Binder design against the ATP synthase epsilon chain of Candidatus Roizmanbacteria

The surface covered here is a patch of strands and neighboring loops on the target, largely nonpolar but edged with charged side chains. The epsilon chain is a small subunit of the rotary enzyme that makes ATP.

Target sequence: MKYLNVRILTPEKQVYQGNVQEVTCTTPDGEISILPNHMPLLSLLEDGVVILKEDREDRFFSAGSGFIETDGKEVRILISRAYGQQEIDEEEIKLVRERAQKLLEQYPEKKLRAEAFTMLKRATIDSRILKKLKVKRR

The strands supply Leu9, Leu42, Leu44, Phe67, Glu69, Leu78 and Ile79; the loops add Pro11, Glu12, Gly66 and Ser80. The binder is an 80-residue miniprotein.

Starting binder sequence: GRYIRIDFGGNGRKAFRVILELLKARRSPENLRKVLERNGIDVSKISDSDISALKNPRHWTFDSDDNLPVLKSLEIELPQ

In this starting model, the binder's first helix lies over the patch. Its Phe16 reaches Pro11, Gly66, Leu78, Ile79 and Ser80, while Ile19, Leu20, Leu23 and Lys24 cover Phe67, Gly66 and the leucines at 42 and 44. Arg13 pairs with Glu12. Beyond the helix, Pro57, Trp60 and Phe62 meet Leu42, and Pro69 sits against Leu9, Lys13 and Gln14. Nobody has measured binding: the structures and the outcomes below are all computed by a structure prediction model.

1. The mutation is F16I, in the binder's first helix. Phe16 nestles among the target's Pro11, Gly66, Leu78, Ile79 and Ser80. The change is computed to be unfavorable, and the working design stays as it is. The model no longer settles on an interface clear enough to read contacts for Ile16. A likely reason is that isoleucine, though nonpolar, lacks the broad aromatic face of phenylalanine.

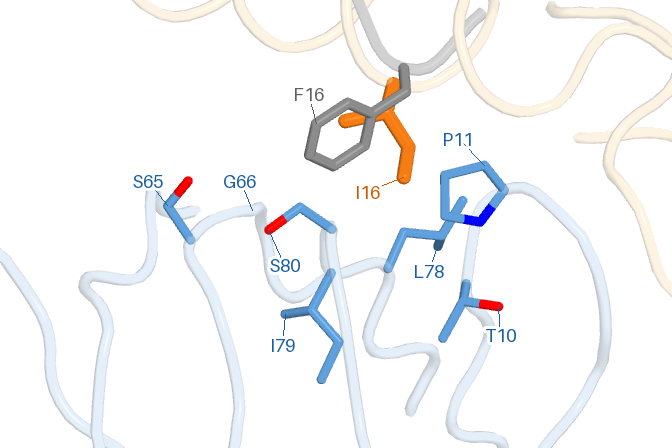
F16I, old side chain gray and new one orange, with the target's Thr10, Pro11, Ser65, Gly66, Leu78, Ile79 and Ser80 in blue. Throughout, dashed lines are the polar contacts of just the one model drawn; the text follows the consensus of the predictions, so the two can differ.

2. F16M + I19A + F62Y changes two helix residues and one on the binder's second strand. Phe16 has the contacts just described, Ile19 covers the target's Phe67, and Phe62 touches Leu42 and Glu69. The trio underperforms in silico, so the working design is kept. No reliable contacts can be read for the new residues. Loss of nonpolar bulk at 19 may contribute, but the three effects cannot be separated.

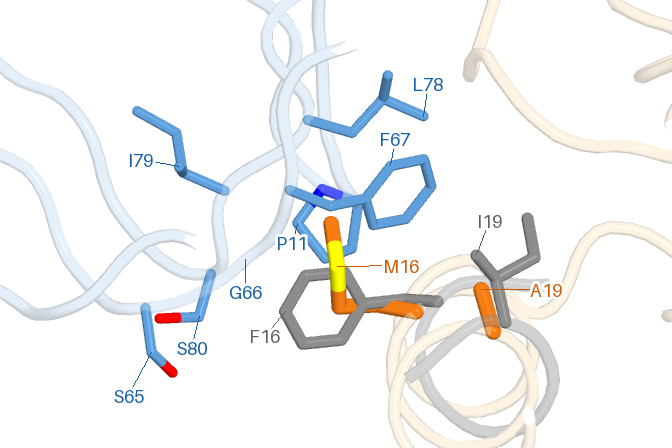
F16M and I19A, with the target's Pro11, Ser65, Gly66, Phe67, Leu78, Ile79 and Ser80.

3. L20M + W60R pairs a helix mutation with one on strand 2. Leu20 rests on the target's Gly66, and Trp60 on Leu42. The predicted effect is neutral, and neither mutation is carried forward. Met20 keeps Gly66 and adds Leu44 and Phe67, whereas Arg60 holds nothing steadily; Pro57 and Phe62 also lose Leu42. The longer, flexible methionine may be offsetting what the tryptophan gave, though the pair does not prove it.

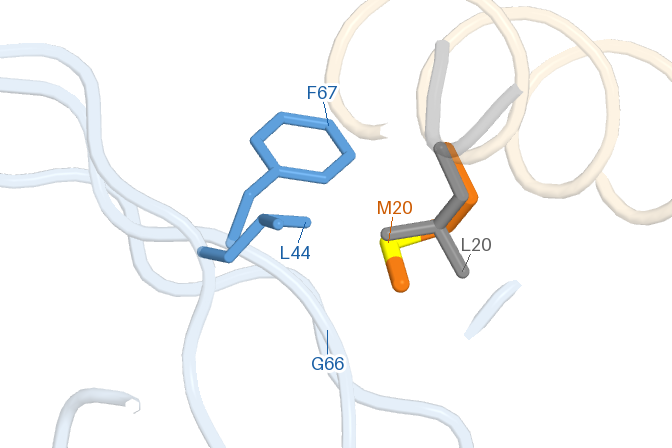
L20M, with the target's Leu44, Gly66 and Phe67.

4. F16Y + K24V + P69L touches the helix twice and a late loop once. Phe16 fills its usual nonpolar site, Lys24 lies along the target's Leu44, and Pro69 meets Leu9, Lys13 and Gln14. Together these mutations are computed to be strongly unfavorable, and the working design does not change. The predicted interface is too uncertain to interpret. Tyrosine keeps the ring but brings a polar hydroxyl to a mostly nonpolar site, which might hurt; the other two mutations could equally be responsible.

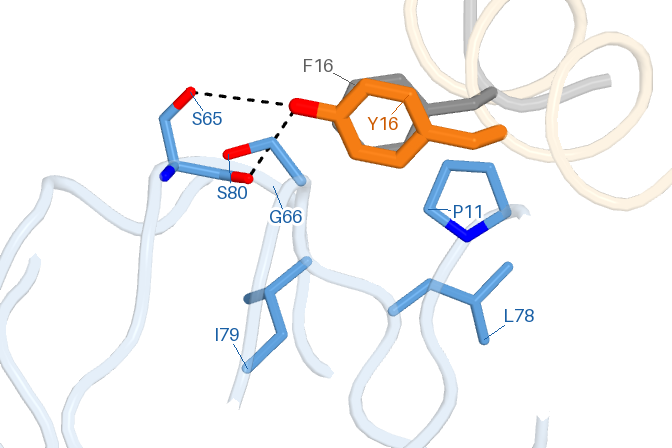
F16Y, with the target's Pro11, Ser65, Gly66, Leu78, Ile79 and Ser80.

5. R13A stands alone, near the start of the helix, and removes the salt bridge from Arg13 to the target's Glu12. In silico it performs about as well as the working design, which is retained. Ala13 only grazes Pro11, while Pro57 gains Leu41 and Phe62 gains Phe67. The salt bridge therefore seems to add little here, perhaps because those nonpolar contacts compensate.

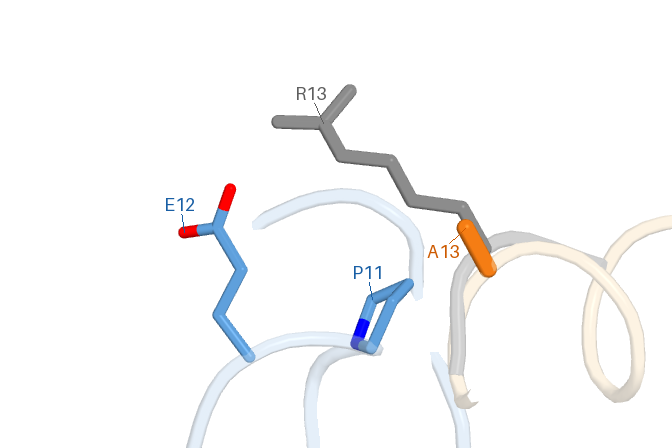
R13A, with the target's Pro11 and Glu12.

6. F16V + P57I combines the central helix position with a loop proline. Phe16 contacts Pro11, Gly66, Leu78, Ile79 and Ser80 on the target; Pro57 contacts Leu42. The pair is expected to hurt, and the working design is retained. Neither new side chain has a dependable placement. Valine is much smaller than phenylalanine, so an underfilled site is a reasonable inference, but the share due to P57I is unknown.

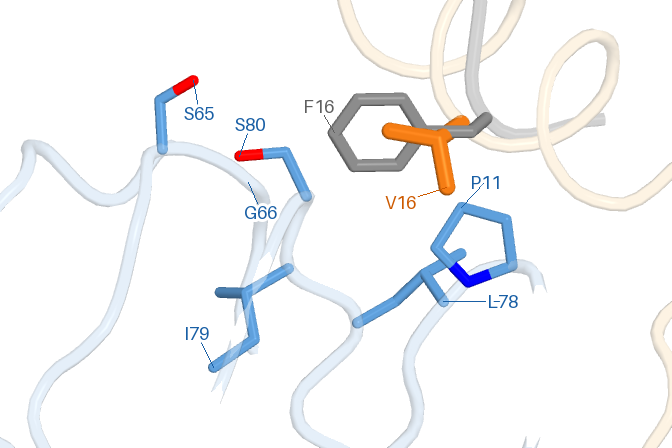
F16V, with the target's Pro11, Ser65, Gly66, Leu78, Ile79 and Ser80.

7. R13F + P57Q + P69I alters one helix residue and two loop prolines. Arg13 pairs with the target's Glu12, Pro57 touches Leu42, and Pro69 touches Leu9, Lys13 and Gln14. This combination underperforms the working design in silico and is dropped. The model gives no trustworthy contacts. Phe13 cannot offer Glu12 a positive charge, but trial 5 suggests that this loss alone matters little, so the cause stays open.

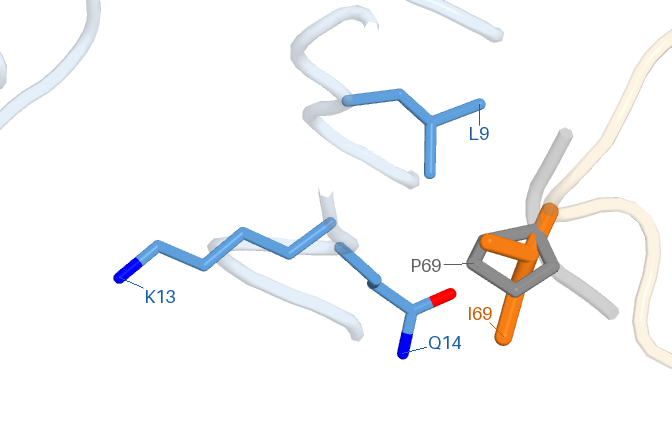
P69I, with the target's Leu9, Lys13 and Gln14.

8. R13F + I19Q places both mutations on the helix. Arg13 bridges to Glu12 and Ile19 covers Phe67, both on the target. The double mutant is computed to be unfavorable; the working design remains. Its contacts cannot be read with any certainty. Glutamine puts a polar group where a nonpolar one faced an aromatic ring, a plausible cost, although R13F could share the blame.

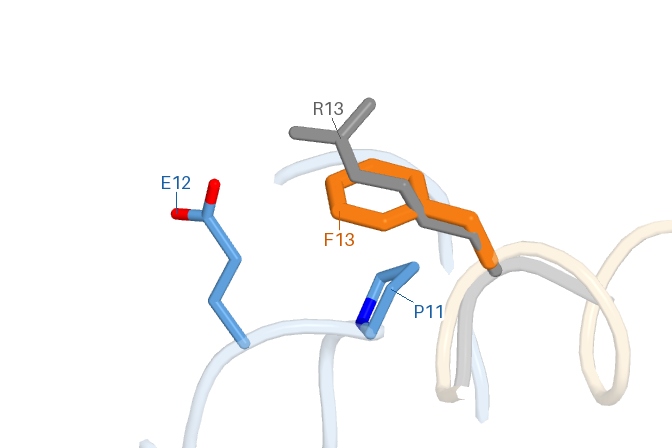
R13F, with the target's Pro11 and Glu12.

9. R13K + K24P again changes two helix residues, the partner of the target's Glu12 and the neighbor of its Leu44. The pair is expected to hurt and is not adopted. No clear interface emerges. Lysine preserves the positive charge at 13, so suspicion falls on Pro24, since proline generally disrupts helices; without a separate test, that is only an inference.

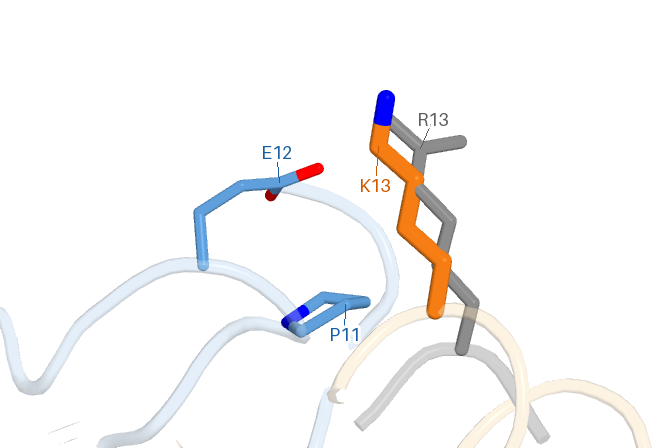
R13K, with the target's Pro11 and Glu12.

10. R26Q + F62Y joins a residue near the helix end to one on strand 2. Arg26 makes only slight contact with the target's Leu42, while Phe62 touches Leu42 and Glu69. The outcome is level with the working design, which is kept. Gln26 has no lasting contact, and Tyr62 keeps Glu69 but loses Leu42. An aromatic ring at 62 may be enough to hold this edge, even with a hydroxyl added.

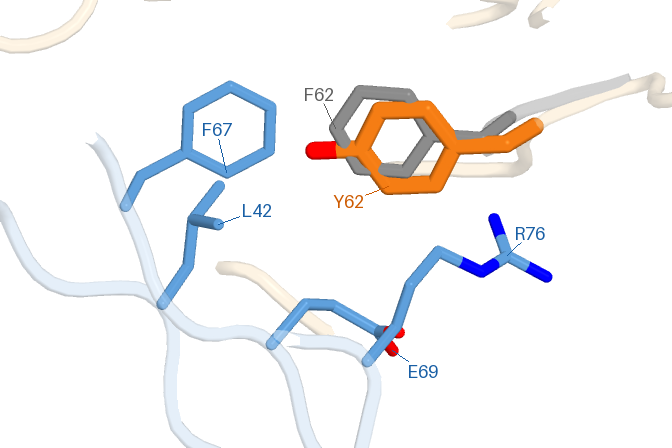
F62Y, with the target's Leu42, Phe67, Glu69 and Arg76.

11. L20M + F62I + P69Y spans helix, strand and loop. Leu20 sits on the target's Gly66, Phe62 on Leu42 and Glu69, and Pro69 on Leu9, Lys13 and Gln14. The set is computed to be far worse than the working design and goes no further. None of the new contacts can be trusted. Losing the ring at 62 is one candidate cause, but P69Y is not separated from it.

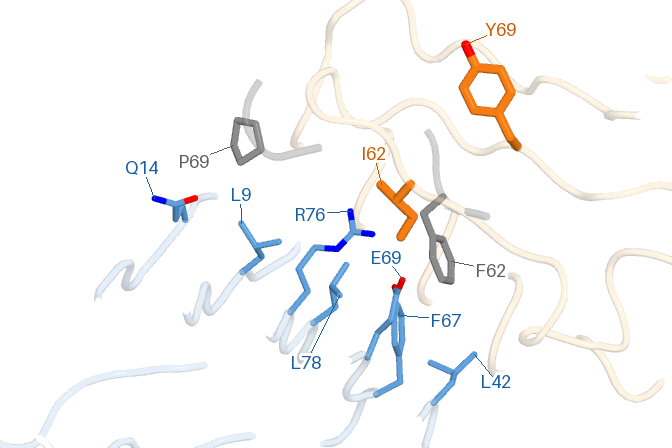
F62I and P69Y, with the target's Leu9, Gln14, Leu42, Phe67, Glu69, Arg76 and Leu78.

12. L20M + S28D + T61L changes the helix, the loop after it and strand 2. Leu20 touches the target's Gly66; Ser28 and Thr61 have no steady contact with the target. The trio outperforms in silico and becomes the new working design. Met20 now reaches both Leu44 and Gly66, Pro57 gains Pro40 and Leu41, and Arg58 gains Pro40. Asp28 and Leu61 still do not meet the target. Extra nonpolar contact from methionine fits the result, but the credit cannot be divided.

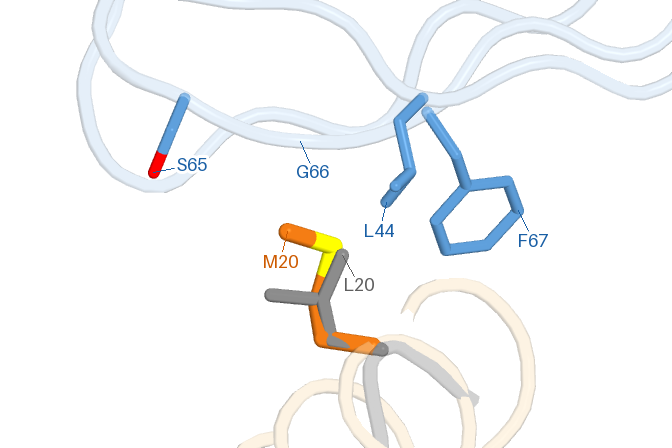
L20M, with the target's Leu44, Ser65, Gly66 and Phe67.

13. G12A + H59A is made on that new working design. Gly12, at the start of the helix, has a slight contact with the target's Pro11; His59, in a loop, has none. The pair is computed to be favorable and is carried forward. Ala12 now sits firmly against Pro11, and Ala59 remains clear of the target. The added methyl group probably helps at 12, while any contribution from H59A is unexplained by contacts.

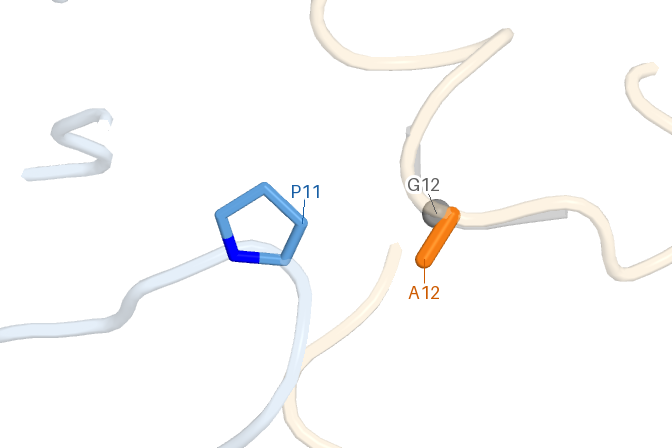
G12A, with the target's Pro11.

14. F62E tests the strand 2 position alone. In the current working design, Phe62 touches the target's Leu42, Phe67 and Glu69. The mutation is computed to be strongly unfavorable and is rejected. The binder shifts on the target, Glu62 finds no steady contact, and Arg26 loses its hydrogen bond to the backbone of Leu42. Pro57 also loses Pro40 and Leu41. A negative charge beside Glu69 and nonpolar neighbors is a likely reason.

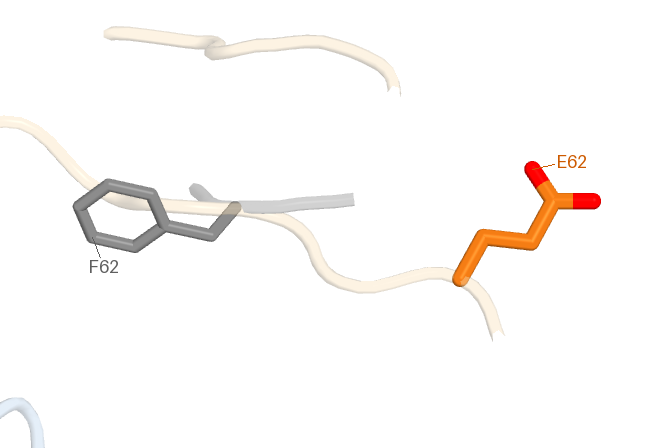
F62E, with the old binder laid onto the new pose and no target residue close enough to be drawn.

15. M20Y + K24E + F62N alters two helix residues and strand 2. Met20 touches the target's Leu44 and Gly66, Lys24 touches Leu44, and Phe62 meets Leu42, Phe67 and Glu69. The combination underperforms in silico by a wide margin, leaving the working design in place. No contacts can be read reliably. Asparagine is small and polar where a large aromatic stood, which probably hurts, though the other two mutations are not cleared.

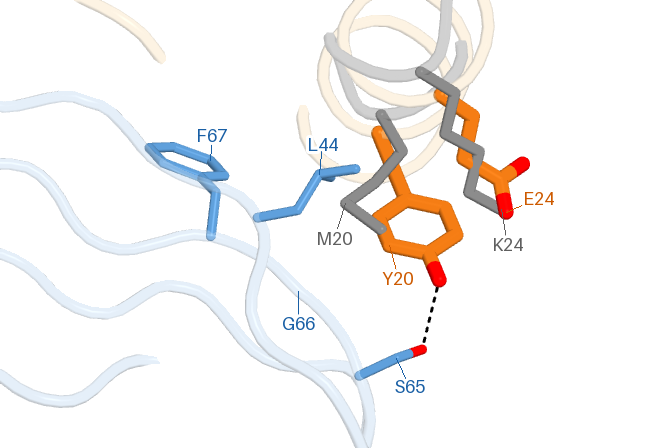
M20Y and K24E, with the target's Leu44, Ser65, Gly66 and Phe67.

16. E75R reverses a charge on the binder's third strand, where Glu75 has no steady contact with the target. It is expected to hurt, and the working design is kept. Arg75 does not meet the target either, yet the interface changes: Arg13 hydrogen-bonds to the backbone of Ser80 and Arg58 forms a salt bridge with Glu69, while Ile19 loses Phe67, Leu23 loses Leu42 and Arg26 loses its backbone hydrogen bond. The polar gains may not repay the nonpolar losses; why a distant residue causes this is not clear.

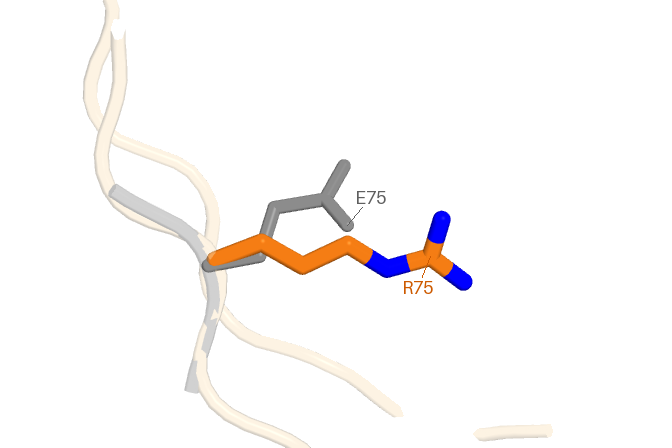
E75R, with the old binder laid onto the new pose and no target residue close enough to be drawn.

17. L23M changes a helix residue that touches the target's Leu42, Leu44 and Phe67. Its computed effect is neutral, and Leu23 stays. Met23 keeps all three contacts and adds Ser43. The two side chains are both nonpolar and similar in size, which probably explains the tie.

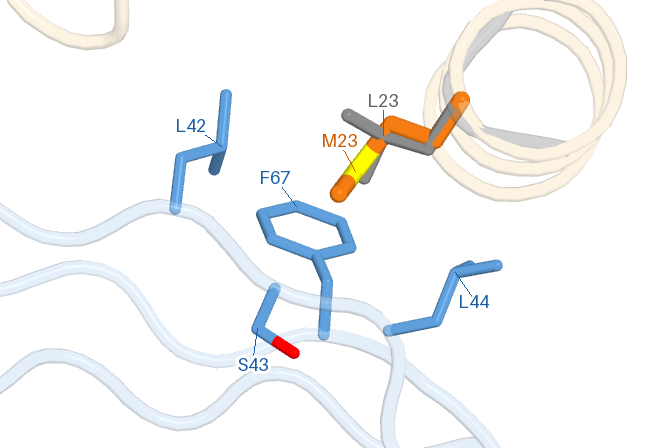
L23M, with the target's Leu42, Ser43, Leu44 and Phe67.

18. L71P lies in the binder's late loop, where Leu71 only brushes the target's Arg76. The mutation outperforms the working design in silico and is adopted. Pro71 makes slight contact with Leu78, and its neighbor Val70 now covers Leu78 as well, though Phe62 gives up Phe67. Proline's rigidity may favor a loop shape that suits Val70, but the contacts alone do not establish this.

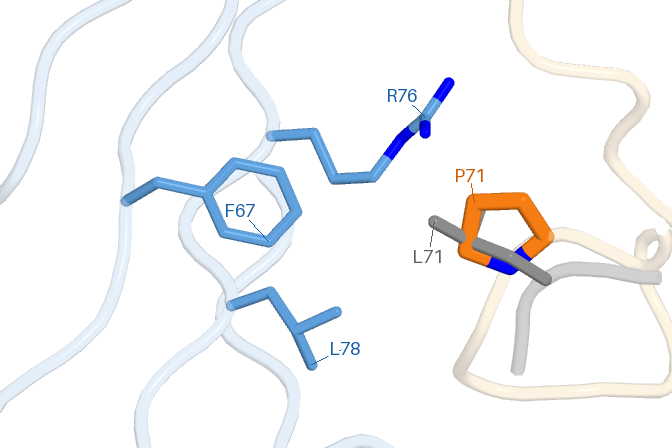
L71P, with the target's Phe67, Arg76 and Leu78.

The working design now stands as the best of the series, computed to be far more favorable than the start. It carries G12A + L20M + S28D + H59A + T61L + L71P, and the model is confident of its interface.

Final binder sequence: GRYIRIDFGGNARKAFRVIMELLKARRDPENLRKVLERNGIDVSKISDSDISALKNPRAWLFDSDDNLPVPKSLEIELPQ

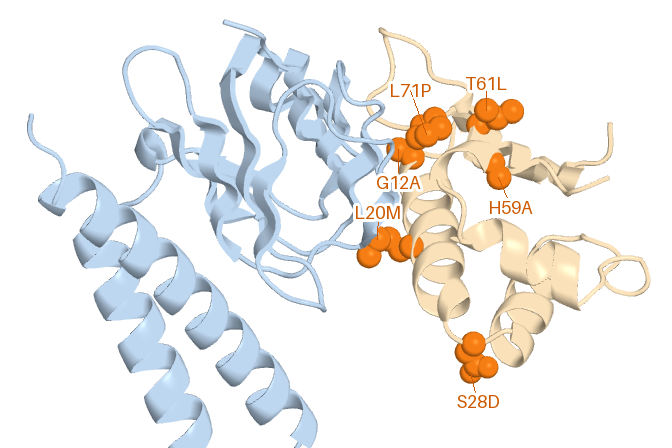
The whole final complex, target pale blue and binder pale orange, with the side chains that differ from the start as orange spheres.

What this target wants from a binder

The predictions favor a nonpolar helix face laid across the target's Pro11, Gly66, Phe67 and Leu78, flanked by a strand and loops. Position 16 is the clearest anchor. Phenylalanine is preferred there: isoleucine alone is unfavorable, and methionine, valine and tyrosine appear only in losing combinations. Position 62 needs an aromatic side chain. Tyrosine is tolerated in one pair, glutamate alone is strongly unfavorable, and isoleucine and asparagine fall in poor combinations.

Elsewhere on the helix, flexible nonpolar side chains fit well. Methionine equals leucine at 23 and belongs to a favorable set at 20, and alanine at 12 comes with a gain against Pro11. Keeping isoleucine at 19 and lysine at 24 is prudent, since every combination that changes them does worse, though neither is tested alone. The same caution covers the prolines at 57 and 69. The salt bridge from position 13 to Glu12 looks dispensable, as alanine there costs nothing noticeable.

The predictions advise against negative charge near Glu69, and against trading nonpolar contact over Leu42 and Phe67 for new polar bonds. Residues away from the target also deserve care: E75R hurts without touching it, while proline at 71, barely in contact, helps.